Nanobody Swaps Against an ArsR/SmtB Family Metalloregulator

The binder covers a patch of the target where a proline-bearing loop lies between two helices, offering exposed backbone, alanine and leucine side chains, and an acidic edge. The target is a metalloregulator ArsR/SmtB family transcription factor from Actinomycetota, and the binder is a 116-residue nanobody. All structures and effects on binding are computed rather than measured.

Target sequence: MSLMDVALCCPPVTDAVLDEDQAAELSGLLKALADPVRIRLVSLLAAAPNGELCACDLPELLDRAQPTVSHHLSQLTKAGIVEREQRGKWAWFRLRPEQLSAVCVALGGSAICGPDGAPQSGDPSRSGS

Starting nanobody: QVQLQESGGGLVQAGGSLRLSCAASGNIDSIASVGWYRQAPGKEREFVAGILLDKPLYADSVKGRFTISRDNAKNTVYLQMNSLKPEDTAVYYCAAHDGWYRRTYWGQGTQVTVSS

The two are predicted to dock like this:
């Protein structure tokens, strides 16, 4: 398996002492996700039936004004959590699930986070992947 | 687990109509979006229409001709296809998407053939 296909950040924070670069990278990802609108944007993109959404559809889905949606998309793009592609008038966005998986692993370890996984009943918490 | 069963495909003349159905069974409570996709011979599968949180979404090539709808009481998604063109000929697949990893459940597909 190629490492280019996996977004690598950090070992679980409970398993190793992170160096400054690892802590900064994880902090940047966490800061980008620390907003209710951005969490909702991530969940919408994860559920998108075409694997992507147009910036033009997102204000209705979020019940937010276009400038607010655009601001939040910019923050997610800068953190590498979503990919942006301009198509004429509108940009289209898709989730980079490897970045979110890296956050999940860093906080909860690989036993909780998997490519197909929702948390299992009884033990793991609900988290995105 | 979610199981999807398509029906309603067939042969129709250009300008005609078909209604596809996708009946879902199993644990669908976490399904955030459902959709229709199609694959013509020698081409990649492409998105046709979907519903994300009650918002219908359409590929540009079908806007104004196709309508997607959902009957929650029957756990069924419909694709009404009007003004069909030979270019719409394809195997049509229903899919349901849930979760973080874009876990996707697919039906087996139903053939739609539009003759000139």
């Amino acid at each position: 398996m190629s490492l280019m296909d996996v977004a690598l950040c950090c070992p679980p924070v409970t398993d190793a002492v992170l160096d400054e670069d690892q802590a900064a990278e994880l902090s940047g990802l966490l800061k980008a996700l620390a907003d209710p609108v951005r969490i909702r944007l991530v969940s919408l993109l994860a559920a998108a039936p075409n694997g992507e959404l147009c910036a033009c559809d997102l204000p209705e889905l979020l019940d937010r004004a276009q400038p607010t949606v655009s601001h939040h998309l910019s923050q997610l793009t800068k953190a590498g959590i979503v990919e942006r592609e301009q198509r004429g008038k509108w940009a289209w966005f898709r989730l980079r699930p490897e970045q979110l998986s890296a956050v999940c692993v860093a906080l909860g370890g690989s036993a909780i986070c998997g490519p197909d996984g929702a948390p299992q009943s009884g033990d793991p918490s609900r988290s995105g992947s | 687990q979610v199981q999807l069963q398509e029906s309603g495909g067939g042969l129709v003349q250009a300008g005609g109509s078909l209604r596809l159905s996708c009946a879902a069974s199993g644990n669908i409570d976490s399904i955030a979006s459902v959709g229709w996709y199609r694959q013509a011979p020698g081409k990649e599968r492409e998105f046709v229409a979907g519903i994300l949180l009650d918002k219908p979404l359409y590929a540009d090539s079908v806007k104004g001709r196709f309508t997607i709808s959902r009957d929650n009481a029957k756990n069924t998604v419909y694709l009404q296809m009007n003004s069909l063109k030979p270019e719409d000929t394809a195997v049509y697949y229903c899919a349901a998407h849930d979760g973080w990893y874009r876990r996707t459940y697919w039906g087996q597909g139903t053939q739609v053939t539009v003759s000139s």

Residues are numbered sequentially along each chain, not by an antibody scheme. Every swap is in the binder and is made on the current lead, the best design so far.

1. What follows from K55->Y with Y101->Q? In CDR2, K55 lies against target D57, E60 and L61, forming a salt bridge with E60, while Y101 in CDR3 only grazes target D116 and S129. Result: Predicted binding is stronger, and both swaps enter the current lead. The pose shifts, Y55 keeps the lysine's neighbours and hydrogen-bonds to target D57, and binder L57 reaches target L53. Q101 has no stable contact, so the likelier contributor is the tyrosine, whose ring suits leucine and whose hydroxyl suits an acid.

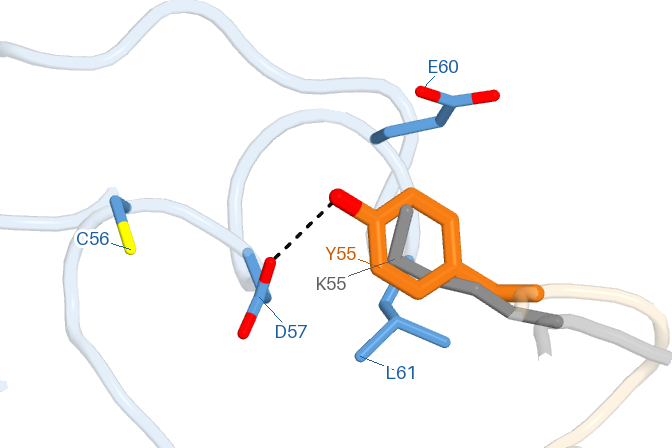
K55->Y beside target D57, E60 and L61, with the old side chain gray, the new one orange and target residues blue. Dashes in these pictures mark polar contacts in a single prediction; the text counts only contacts that most of the models share.

2. How do A32->S and G50->P fare? A32 in CDR1 brushes target A47, and G50 in CDR2 brushes target P49. Result: The pair is predicted to be very damaging, and no reliable binding position emerges. Such light contacts explain little, though proline may distort the backbone leading into CDR2.

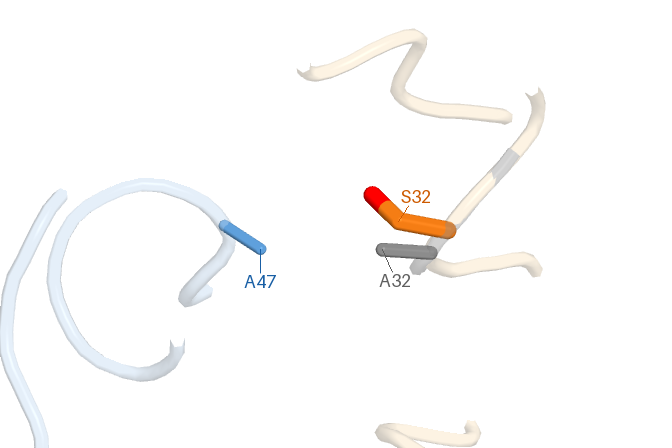
A32->S beside target A47.

3. What about G50->I with Y55->R? G50 grazes target P49, while Y55 hydrogen-bonds to target D57 and rests against E60 and L61. Result: The modelled interaction gets weaker. I50 meets target P49, and R55 touches target L61 and bonds to the E60 backbone. In the shifted pose, binder Y37 loses its bond to target P49, binder L57 leaves that proline, and binder F47 leaves target N50. Added bulk may displace the loop from its other partners.

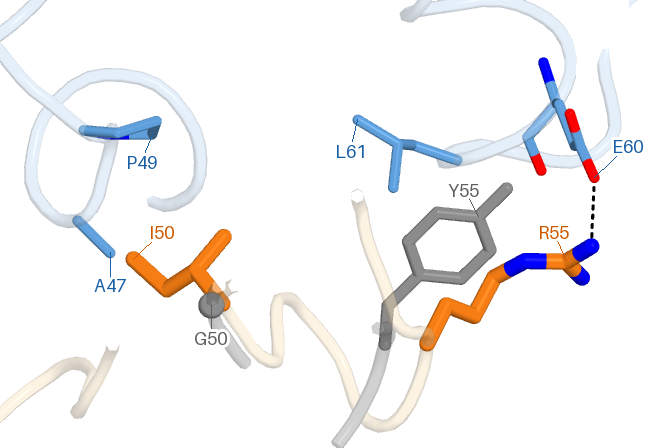
Y55->R and G50->I near target A47, P49, E60 and L61, with the old binder superimposed on the new pose.

4. What do S33->Y and L57->M do? S33 hydrogen-bonds to the backbone of target A47 and touches P49, while L57 lies against target P49, L53 and D57. Result: Predicted binding is much weaker, with no trustworthy pose. Tyrosine is plausibly too large for the serine's place, although methionine may share the blame.

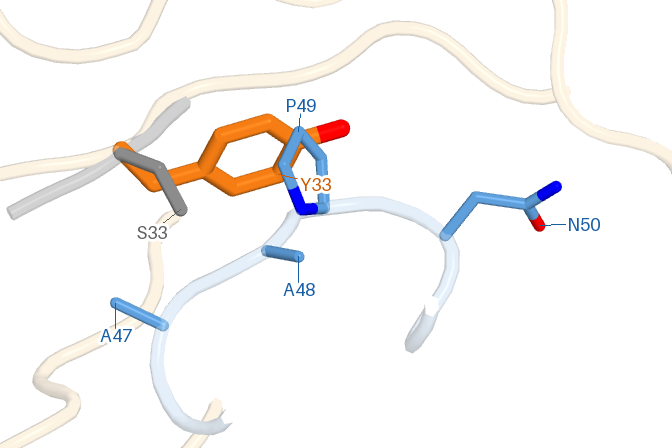
S33->Y near target A47, A48, P49 and N50, overlaid on the earlier pose.

5. What happens with L52->I and Y55->V? L52 sits among target L44, A47, L53 and L61, and Y55 spans target D57, E60 and L61. Result: Predicted binding is weaker. I52 retains only target L44 and L61, V55 loses target D57, and binder L57 leaves target L53. The shifted pose brings binder A32 onto target A47 and bonds binder Y37 to the backbone of target N50, apparently too little to offset the lost packing.

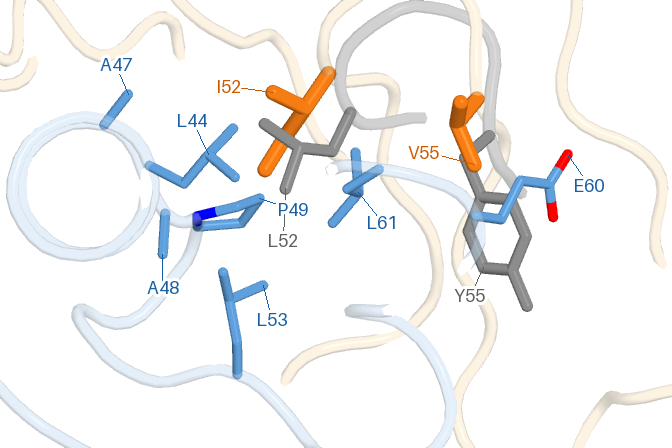
L52->I and Y55->V among target L44, A47, L53, E60 and L61.

6. Where do Y55->K and G99->R take the design? Y55 bonds to target D57 and touches E60 and L61, whereas G99 in CDR3 has no lasting contact. Result: The modelled interaction gets much weaker. K55 forms salt bridges with target D57 and E60, R99 finds no steady partner, and binder L57 loses target L53. Charge pairing seems a poor substitute for the ring, though R99 could also alter the shape of CDR3.

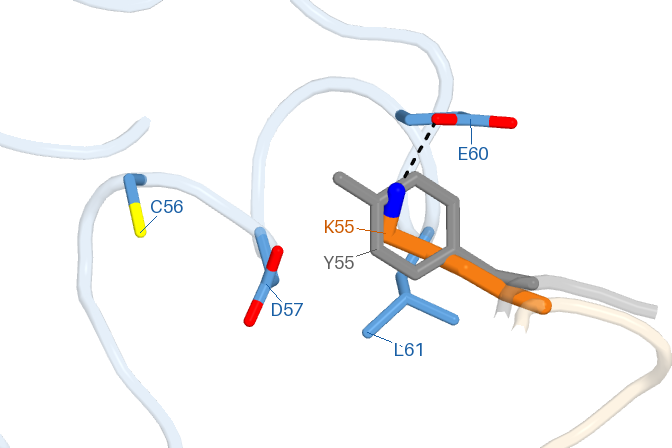
Y55->K beside target D57, E60 and L61.

7. What comes of Y55->F with L57->P? Y55 offers its hydroxyl to target D57, and L57 touches target P49, L53 and D57. Result: This is predicted to be highly damaging, leaving the binder's placement uncertain. Phenylalanine lacks the hydroxyl and proline restricts the backbone, so either could be responsible.

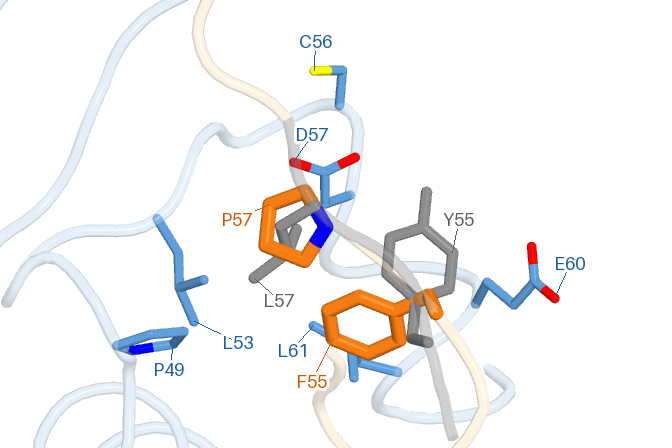
Y55->F and L57->P near target P49, L53, D57, E60 and L61, overlaid on the earlier pose.

8. And L52->P with L57->K? Both leucines touch target L53, with L52 also on target L44, A47 and L61, and L57 on target P49 and D57. Result: Predicted binding is far weaker, and no dependable complex forms in the model. Removing two leucines probably strips the nonpolar patch of its partners.

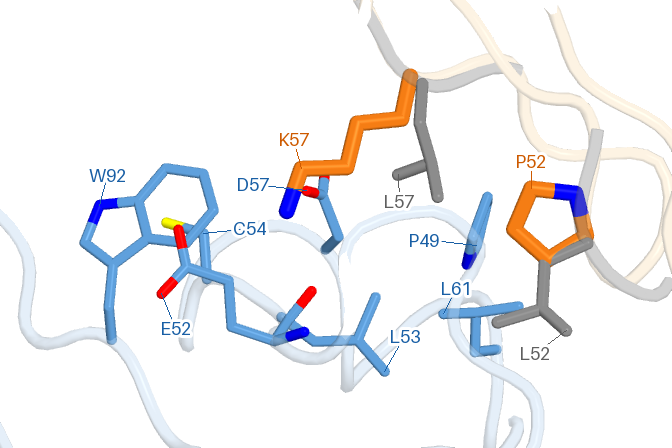
L52->P and L57->K near target P49, L53, D57 and L61, overlaid on the earlier pose.

9. How does the interface respond to S33->T and G50->Q? S33 bonds to the backbone of target A47 and touches P49, which binder G50 only skims. Result: The modelled interaction gets far weaker, with no settled pose. Threonine keeps a hydroxyl, so its extra methyl group or the much longer glutamine may crowd the target loop.

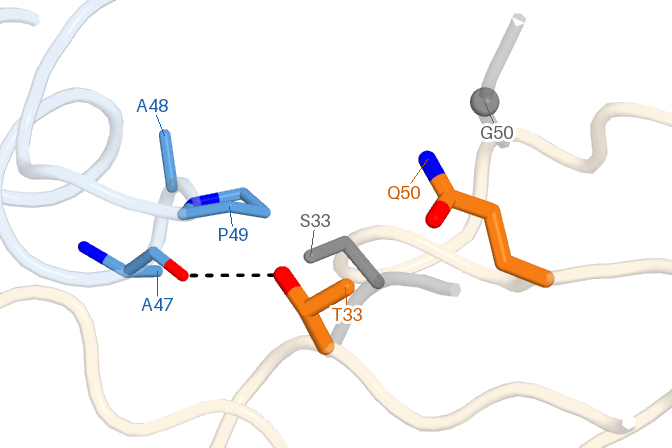
S33->T and G50->Q beside target A47, A48 and P49.

10. What should we expect from Y55->V with H97->L? Y55 covers target D57, E60 and L61, and H97 in CDR3 rests on target P49. Result: The pair is predicted to be very damaging. The pose moves, L97 touches target A47, V55 loses target D57, and binder L57 loses target L53. The last two losses echo trial 5, suggesting that valine is too short, though the histidine swap may add to the cost.

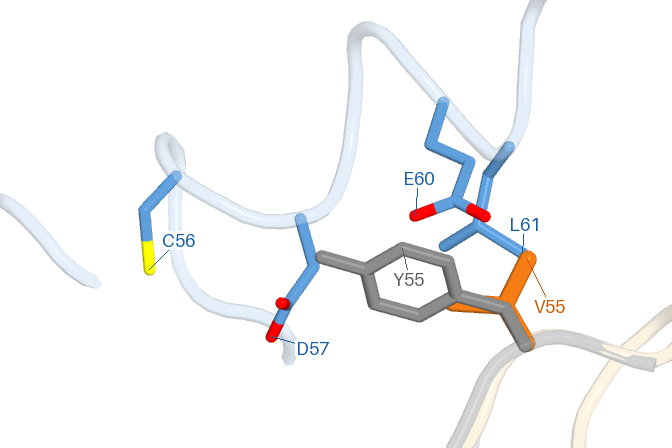
Y55->V beside target D57, E60 and L61.

11. What if L52->G accompanies Y55->R? L52 meets target L44, A47, L53 and L61, and Y55 meets target D57, E60 and L61. Result: Predicted binding is much weaker, and the binder cannot be placed reliably. Glycine presumably leaves the leucine cluster uncovered, while arginine removes the neighbouring ring.

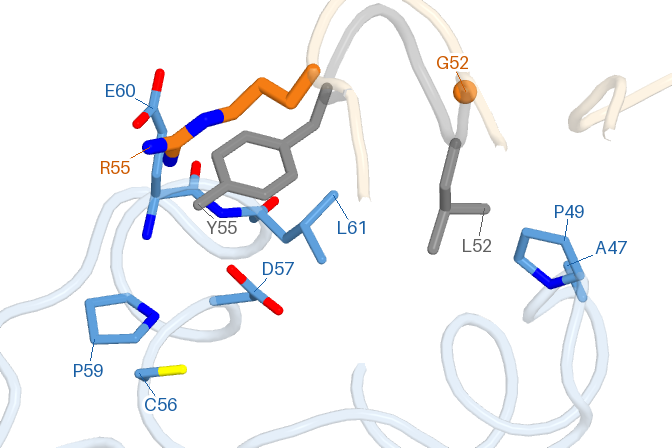
Y55->R and L52->G near target A47, P49, D57, E60 and L61, overlaid on the earlier pose.

12. How about L52->M with Y55->D? Again, L52 faces the target's leucine cluster, and Y55 lies along target D57, E60 and L61. Result: The modelled interaction gets much weaker, without a credible pose. Aspartate is probably repelled by the two target acids, and methionine's effect cannot be separated out.

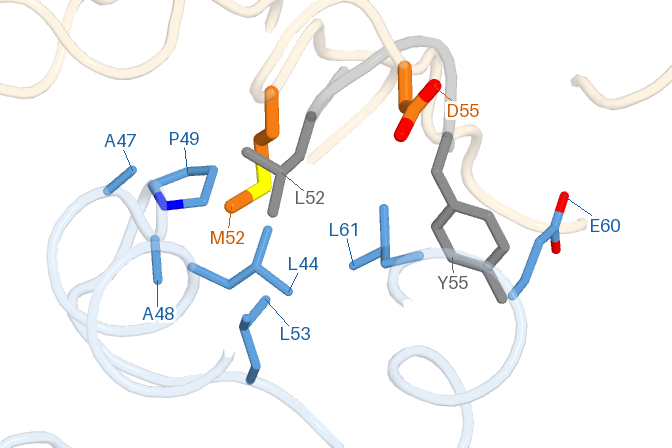
L52->M and Y55->D among target L44, A47, L53, E60 and L61.

13. What is the effect of S33->V with H97->V? Both original residues touch target P49, and S33 also bonds to the backbone of target A47. Result: These swaps are predicted to be severely damaging, and the pose is unresolved. Valine's side chain cannot hydrogen-bond, which may matter most at position 33.

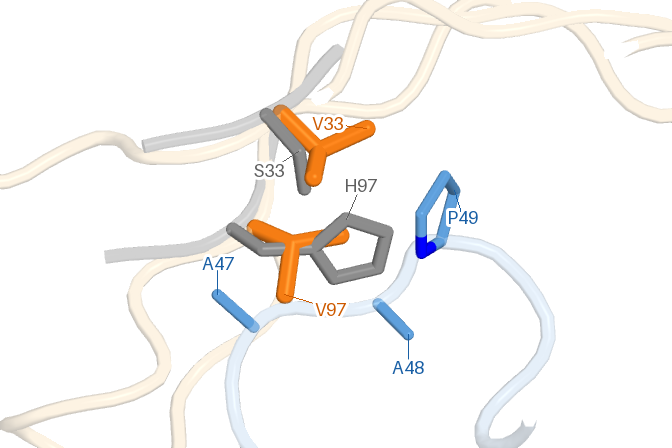
H97->V and S33->V near target A47, A48 and P49, overlaid on the earlier pose.

14. How do S33->I and Y55->K play out? S33 bonds to the backbone of target A47, and Y55 to target D57. Result: Predicted binding is far weaker, with no convincing arrangement of the two chains. Both hydroxyls are gone, and isoleucine may be too bulky beside the target loop.

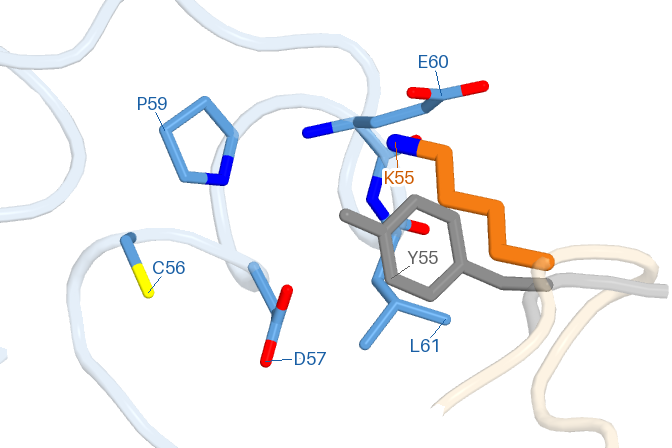
Y55->K near target D57, E60 and L61, overlaid on the earlier pose.

15. What do H97->R and R102->L bring? In CDR3, H97 touches target P49, while R102 has no stable partner. Result: The pair is predicted to be advantageous and joins the current lead. R97 hydrogen-bonds to the backbone of target A46 and lies along A47, A48, N50 and G51, and L102 meets target A46 and P97. As the pose shifts, binder A32 settles on target A47 and binder S33 adds a bond to the backbone of target A48. Binder F47 gives up target N50, and binder Y55 gives up target D57. Wider coverage of the helix end and loop probably outweighs those losses, though neither swap is tested alone.

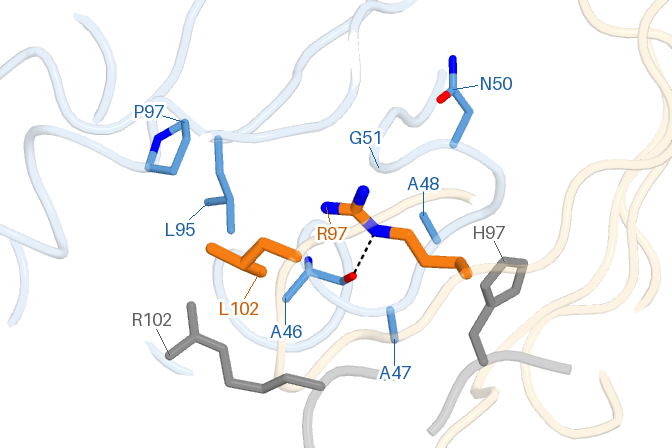
H97->R and R102->L beside target A46, A47, A48, N50, G51 and P97.

16. What happens with S33->V and Y55->K? S33 now bonds to the backbone of target A47 and A48, while Y55 bonds to target E60 and touches L61. Result: The modelled interaction gets far weaker, and no reliable pose remains. Losing the serine's hydrogen bonds and the tyrosine's ring is a plausible cause.

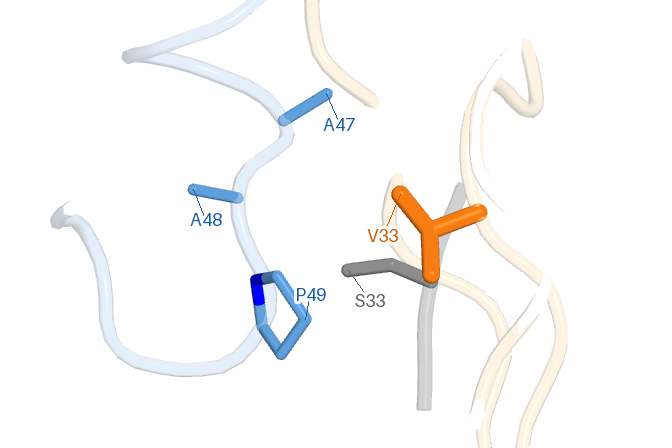
S33->V beside target A47, A48 and P49.

The best design comes from trial 15 and carries K55->Y, H97->R, Y101->Q and R102->L. Its predicted binding is much stronger than that of the starting nanobody, and its interface is modelled with moderate confidence.

Final nanobody: QVQLQESGGGLVQAGGSLRLSCAASGNIDSIASVGWYRQAPGKEREFVAGILLDYPLYADSVKGRFTISRDNAKNTVYLQMNSLKPEDTAVYYCAARDGWQLRTYWGQGTQVTVSS

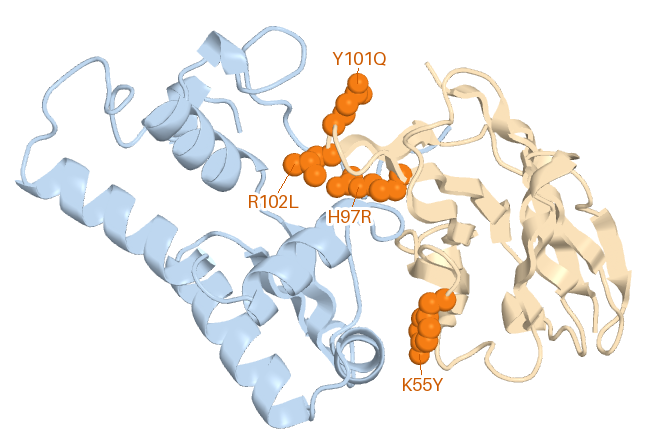
The final complex, with the target pale blue, the binder pale orange and the side chains that differ from the start as orange spheres.

What does this target want from a binder? The predictions favor hydrogen bonds to its backbone from A46 to P49, supplied by a small serine at binder position 33, a long arginine at 97 and framework Y37. Around these they favor leucines: binder L52 against target A47, A48 and L53, binder L57 against target P49 and D57, and binder L102 against target A46 and P97. At binder position 55 they favor tyrosine, which can cover target L61 while bonding to a neighbouring acid.

Because every trial pairs two swaps, the cautions are inferences. The predictions disfavor larger or branched residues at binder position 33, replacing G50, and exchanging the CDR2 leucines at 52 and 57. They also disfavor short or charged side chains at 55, even the positive ones that the target's acidic edge seems to invite.